Replacements in a nanobody against a bacterial plasmid stabilization protein

Target, a bacterial plasmid stabilization protein: MRLVITEKAEKDLAGLDRRTSQRIRDAFDVMITNVNMVDLKKLKGTRDRWRLRVGDYRVLLQIVGDEATVYALRVKHRKEAYK

Starting nanobody, numbered sequentially along the chain: QVQLVESGGGLVQAGGSLRLSCAASGRTFSIRIVGWFRQAPGKEREIVGAIRWISGRTYYADSVRGRVTISRDYAQNTVYLQMNSLKPEDTAVYYCAAVNPSIYTSELTDSDFDYWGQGTQVTVSS

Backbone model:
């Protein structure tokens, strides 16, 4: 499994404190090693979008191709997700 | 932006030992994995081994297993390649490289390393 953090998601992460950003990046390491060890949910009504939950944060993911590559598209606090 | 500089290369007798250093500067907090590579004249560049920056977990290619050790020093932002029992076939230019911090993969390839040092020559005489 391969995960690529997009430019937008890198900007989102850069806006977080270092400990929070590192916690999210650690979850990426766990996910590429064992997808069953992370809190993933497929987003209903989408073709290829998933959500990774890390504490109070949500990472929008897109799976491309035969599931060989996953893109981290955005990182948002749970309070921002419905605004 | 990470800059990598190798040092410690030189001429050594077969059976001898040598320690290479890879000093990192710039955005060193983004370093996750550092790899050591080598390229002998007329051959393709090959991985020697790698180390995960935070955990210290290492990987070694079969061709060097048991003869090399990779370690890191957080305080100096430096990765080391200790080579023992050197053979003439270990003669090569040795490079250190760092993985693109935006990429996470369970299998590393040369193409996953975006930041490369200039290389240091190791020559093993018989």
């Amino acid at each position: 499994m391969r995960l690529v953090i997009t430019e937008k998601a890198e900007k989102d992460l850069a806006g977080l404190d270092r400990r929070t950003s590192q916690r999210i990046r650690d979850a990426f390491d766990v996910m590429i090693t064992n997808v069953n060890m992370v809190d993933l949910k497929k987003l209903k009504g989408t073709r290829d979008r998933w959500r990774l939950r890390v504490g109070d944060y949500r990472v929008l993911l897109q799976i491309v191709g035969d599931e060989a590559t996953v893109y981290a598209l955005r990182v948002k606090h749970r309070k921002e997700a419905y605004k | 932006q990470v800059q990598l500089v190798e040092s410690g290369g030189g001429l050594v007798q077969a059976g001898g030992s040598l320690r290479l250093s890879c000093a990192a500067s710039g955005r060193t907090f983004s370093i996750r994995i550092v790899g050591w590579f080598r390229q002998a004249p007329g051959k393709e560049r090959e991985i020697v081994g790698a180390i995960r920056w935070i955990s210290g977990r290492t990987y070694y290619a079969d061709s060097v297993r048991g003869r090399v050790t990779i370690s890191r020093d957080y305080a100096q932002n430096t990765v080391y390649l200790q080579m023992n029992s050197l053979k003439p076939e270990d003669t090569a230019v040795y490079y250190c490289a760092a993985v693109n911090p935006s990429i996470y993969t369970s299998e590393l390839t040369d193409s996953d390393f975006d930041y490369w040092g200039q290389g240091t020559q190791v020559t093993v005489s018989s």

All structures and binding effects here are predictions from computer-built interfaces, not measurements.

The mutant F29D/S102V/T105A, changed in CDR1 and CDR3, ranks lower than the starting design. Originally, binder S102 pairs backbone to backbone with target I5, rests against it and hydrogen-bonds to target E10. Binder T105 only grazes the target, and F29 has no lasting contact. The mutant cannot be placed reliably. Valine lacks serine's hydroxyl, which may matter, but three simultaneous changes leave the cause open.

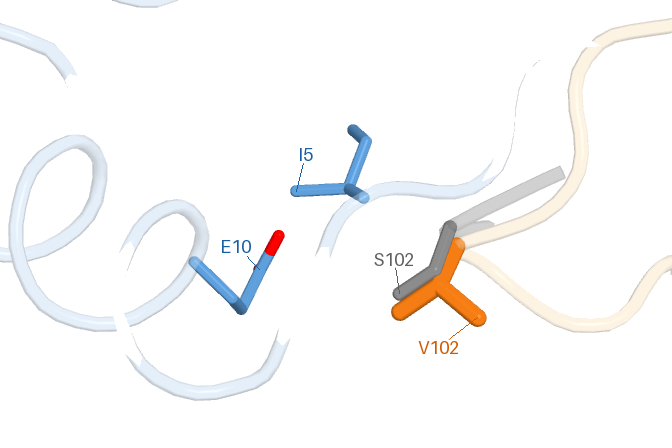
S102V beside target I5 and E10, with the old side chain in gray, the new one in orange and target residues in blue. Each close-up shows one of several predicted models, with close polar atoms joined by dashes; the text follows the consensus of the predictions, so the two can differ.

T109I, in CDR3, ranks higher and becomes the incumbent. The threonine has no consistent contact, and the isoleucine just brushes target R2. Meanwhile, binder R52 loses its salt bridge to target D29, and binder S102 stops packing against target I5. These contacts do not explain the gain.

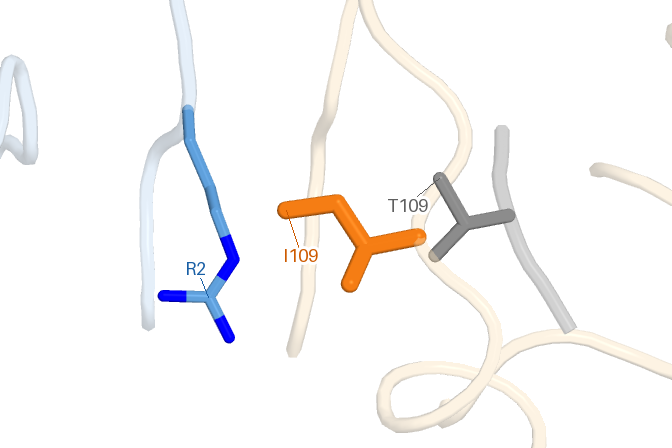
T109I near target R2.

With I103F in CDR3, predicted binding is much weaker than the incumbent's. The isoleucine lies lightly along target strand residues R2, L3 and V4, whereas the phenylalanine mutant finds no dependable binding position. A rigid aromatic ring may be too bulky here.

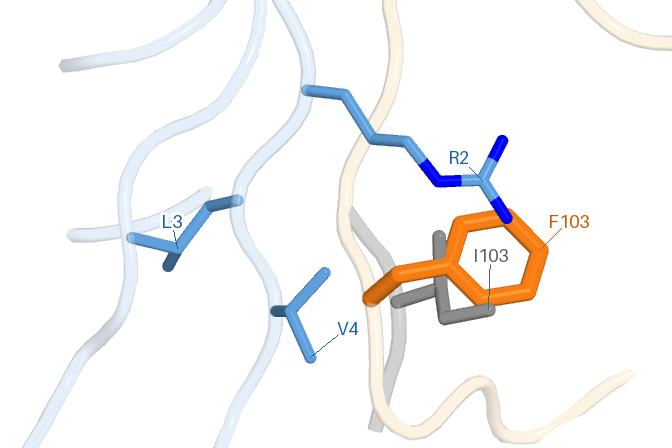
I103F with target R2, L3 and V4.

S102W has a strongly negative predicted effect. The incumbent's serine hydrogen-bonds to the backbone of target I5 and to E10 on a target helix. With tryptophan, the modelled complex becomes uncertain. The large ring probably cannot fit where the two backbones approach so closely.

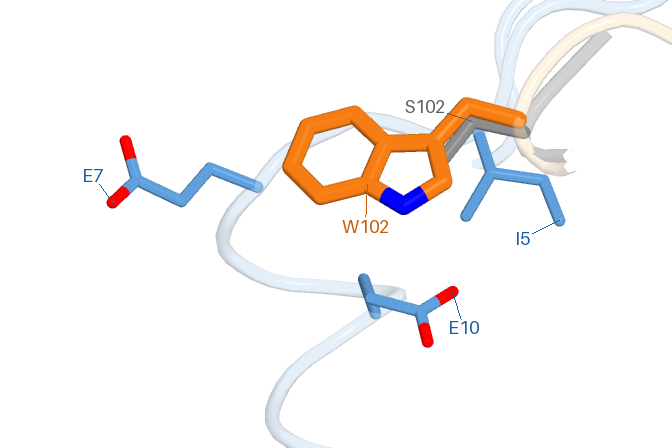
S102W with target I5, E7 and E10.

The mutant I103T ranks far below the incumbent. Isoleucine's light contact with target R2, L3 and V4 gives way to a complex with no reliable arrangement. Threonine is also branched, but smaller and polar. Together with the phenylalanine result, this suggests a preference for a moderately sized aliphatic side chain.

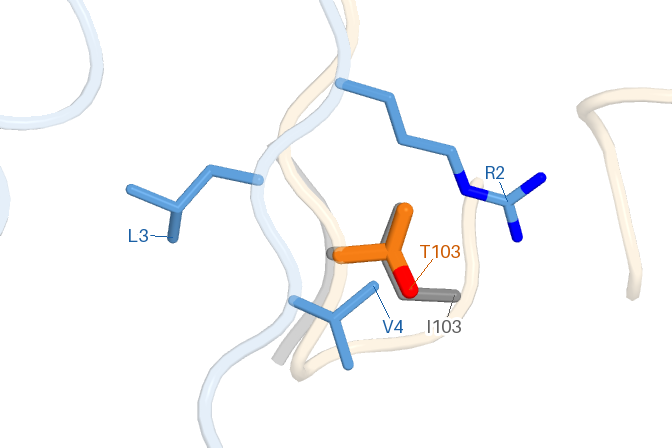
I103T alongside target R2, L3 and V4.

For L108Y, in CDR3, predicted binding is much stronger, and this mutant is the new incumbent. Neither leucine nor tyrosine holds a contact with the target, but the interface shifts elsewhere. CDR2 residues R52 and R57 form salt bridges with target D29, and R57 also packs against it. CDR1 residue R32 loses its own bridge to D29, binder Y104 stops packing against target R25, and binder S106 loses its backbone pairing with target M1. The tyrosine may act indirectly, by changing how the loops sit.

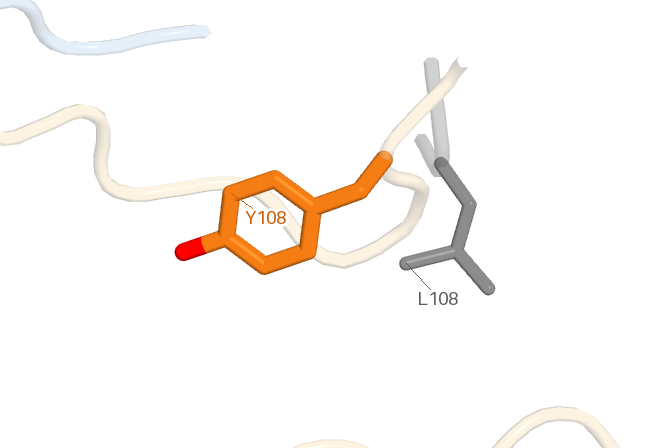
L108Y, with no target residue near enough to draw.

S55D/E107M has a positive predicted effect, and both replacements are carried forward. In CDR2, S55 only skims target helix residues Q22 and R25, while D55 presses against Q22 and hydrogen-bonds to it. A carboxylate is a good acceptor for a glutamine amide. In CDR3, position 107 keeps its backbone hydrogen bond to target R2, and binder R32 gains packing against target E10. The Q22 contact is a plausible contributor, though neither replacement is tested alone.

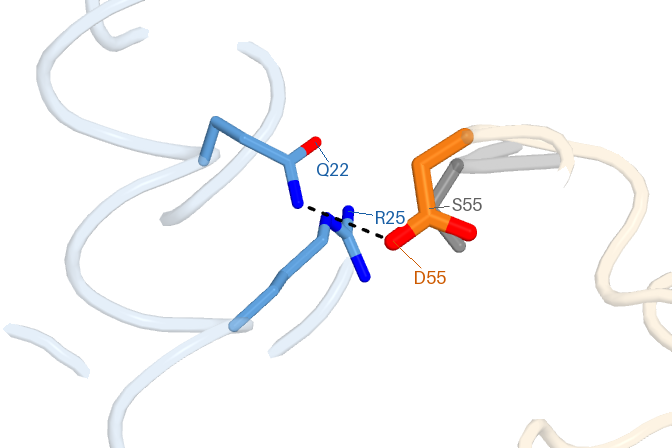
S55D with target Q22 and R25.

R32W, in CDR1, ranks much lower. The incumbent's arginine forms a salt bridge with target E7 and lies against E10. Tryptophan preserves the E10 packing but has no charge to offer E7. Surface contact alone appears to be a poor substitute for arginine on this acidic helix.

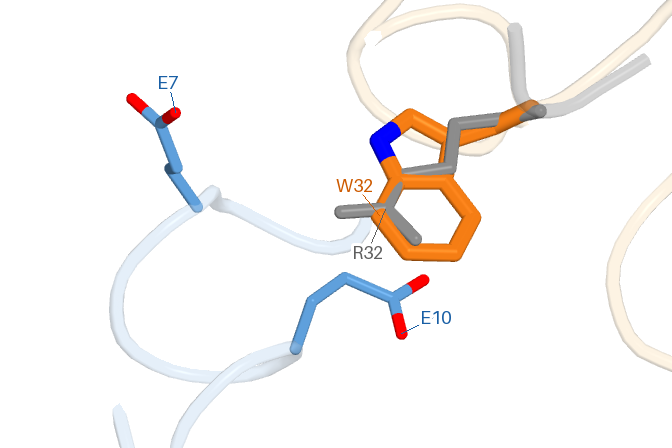
R32W facing target E7 and E10.

Predicted binding is essentially unchanged by I54D in CDR2, so the incumbent stays. Isoleucine packs against target R25. Aspartate forms a salt bridge with that arginine, but also brings its negative charge close to target E10. Elsewhere, binder R32 gains a bridge to E10, and binder T105 loses a hydrogen bond to target R2. Gains and losses may roughly cancel.

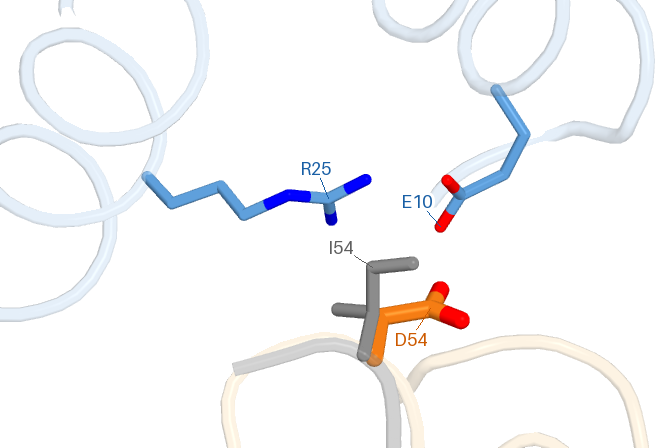
I54D with target E10 and R25.

The mutant I54G/R57N/D112N ranks far lower. In CDR2, glycine gives up the packing against target R25, and asparagine gives up the salt bridge to target D29. In CDR3, the bridge from D112 to target R2 fades to a faint touch. Binder R52 also releases D29, while binder R32 moves from target E7 and E10 to D29, and binder I103 settles against R2. The lost charge pairs probably cost more than these new contacts return, but no single replacement can be blamed.

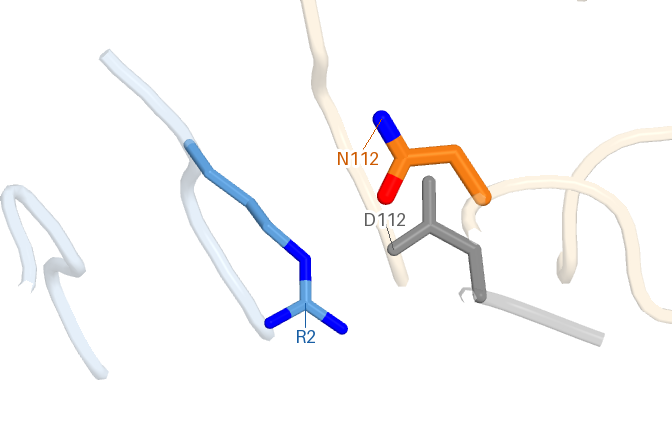
D112N beside target R2.

With R32K/N100F/Y104W, the predicted effect is strongly negative. K32 keeps neither of arginine's contacts with target E7 and E10, despite its positive charge, and F100 in CDR3 loses asparagine's slight contact with E7. The incumbent's Y104, also in CDR3, nestles among target L3, I5, F28, D29 and I32 and hydrogen-bonds to R25. W104 retains the backbone pairing with L3 and packs against I5, R25, F28 and D29, but loses the R25 hydrogen bond and the packing with L3 and I32. Binder D55 also loses its hydrogen bond to target Q22. The drop could have several sources.

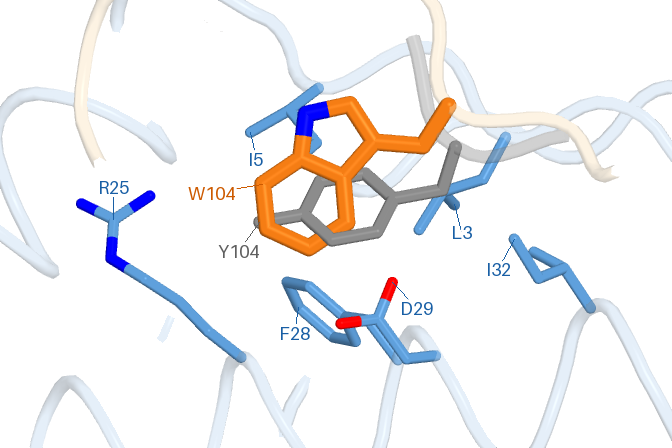
Y104W with target L3, I5, R25, F28, D29 and I32.

R32L/P101I/I103V makes predicted binding weaker. Leucine has no lasting contact where arginine engages target E7 and E10. In CDR3, I101 only grazes target V4, against which proline packs, while V103 gains packing with target R2 and S102 with target E10. Loss of the arginine is a likely factor, given R32W. The complex still holds a defined arrangement with V103, consistent with an aliphatic preference there.

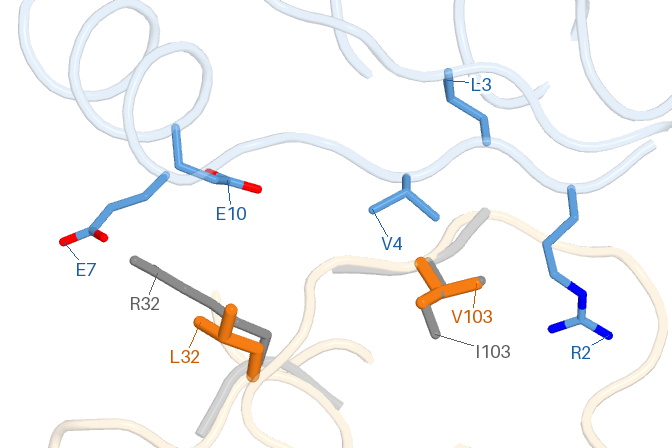
I103V and R32L with target R2, L3, V4, E7 and E10.

On its own, Y104W ranks far lower than the incumbent. Tyrosine spans target strand residues L3 and I5 and helix residues R25, F28, D29 and I32, whereas this mutant cannot be positioned with confidence. The replacement is therefore damaging without the accompanying changes tried earlier. The pocket seems to suit a single ring tipped with a hydroxyl better than the wider indole.

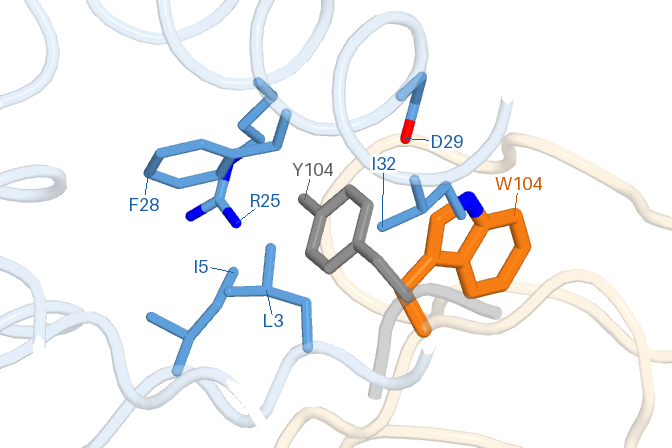
Y104W among target L3, I5, R25, F28, D29 and I32.

The CDR3 mutant P101V/S106Q/M107D ranks higher and takes over as the incumbent. Its own contacts are slight. V101 brushes target V4 and I5 in place of proline's packing on V4, Q106 skims target T33 as well as I32, and D107 only grazes target R2, losing methionine's backbone hydrogen bond. In CDR2, however, R57 now forms a salt bridge with target D26 as well as D29. That extra pairing may account for the gain, though it cannot be traced to one replacement.

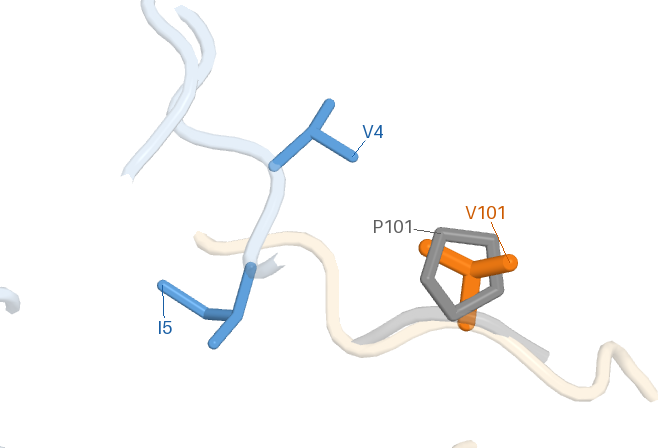
P101V next to target V4 and I5.

R52H/I54D, in CDR2, ranks about level with the incumbent and is not kept. Histidine loses arginine's salt bridge to target D29. D54 gives up the packing against target R25 and sits near the like-charged E10, this time without bridging to R25. Binder D55 loses its hydrogen bond to target Q22. Possibly in compensation, binder R32 bridges to E10 and binder R57 packs against R25 and D29. R52 thus appears dispensable in this setting.

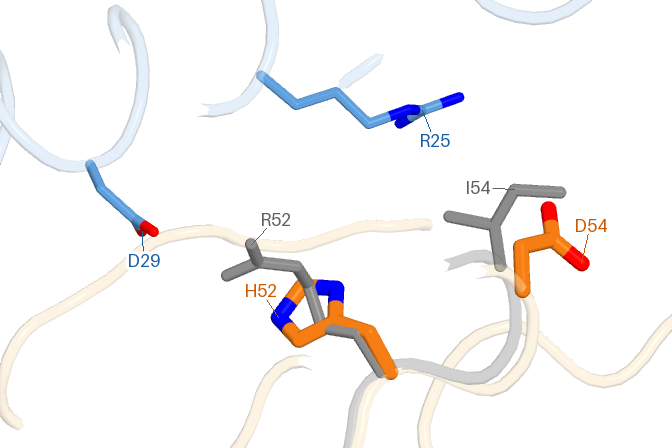
I54D and R52H with target R25 and D29.

For S102T/Y104Q/T105L, all in CDR3, predicted binding is much weaker. The incumbent's S102 and Y104 pair with the backbone of target I5 and L3, while T105 is marginal to the interface. No trustworthy complex emerges for the mutant. Glutamine removes the aromatic ring and threonine adds a branch beside the target strand, so either could contribute, and an effect of leucine is not excluded.

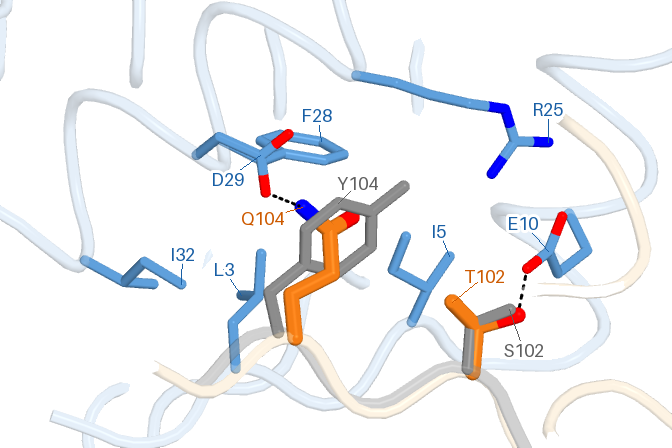
Y104Q and S102T with target L3, I5, E10, R25, F28, D29 and I32.

The best design overall is the incumbent, which carries S55D/P101V/S106Q/E107D/L108Y/T109I relative to the start. It ranks far higher than the starting nanobody, and its interface is predicted with confidence.

Final sequence: QVQLVESGGGLVQAGGSLRLSCAASGRTFSIRIVGWFRQAPGKEREIVGAIRWIDGRTYYADSVRGRVTISRDYAQNTVYLQMNSLKPEDTAVYYCAAVNVSIYTQDYIDSDFDYWGQGTQVTVSS

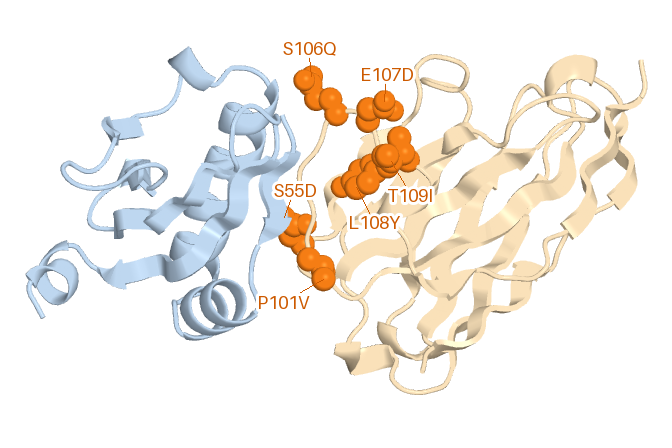
The whole final complex, with the target in pale blue, the binder in pale orange and side chains that differ from the start as orange spheres.

The predictions favor a binder whose CDR3 pairs with the target's N-terminal strand at L3 and I5. That calls for a small serine at binder position 102, within hydrogen-bonding reach of target E10, and a medium aliphatic residue such as isoleucine at 103. Tyrosine at 104 fills the largely hydrophobic pocket between strand and helix and hydrogen-bonds to target R25.

Around this core, the predictions favor complementary charges and polar partners: binder R32 against target E7 and E10, binder R57 against target D26 and D29, binder D112 against target R2, and binder D55 against target Q22. Binder R52 and I54 add contacts but appear more replaceable. Residues with little or no direct contact also matter, with tyrosine preferred to leucine at 108 and isoleucine to threonine at 109. The changes to avoid are tryptophan at 32, 102 or 104, phenylalanine or threonine at 103, and stripping several charge pairs at once.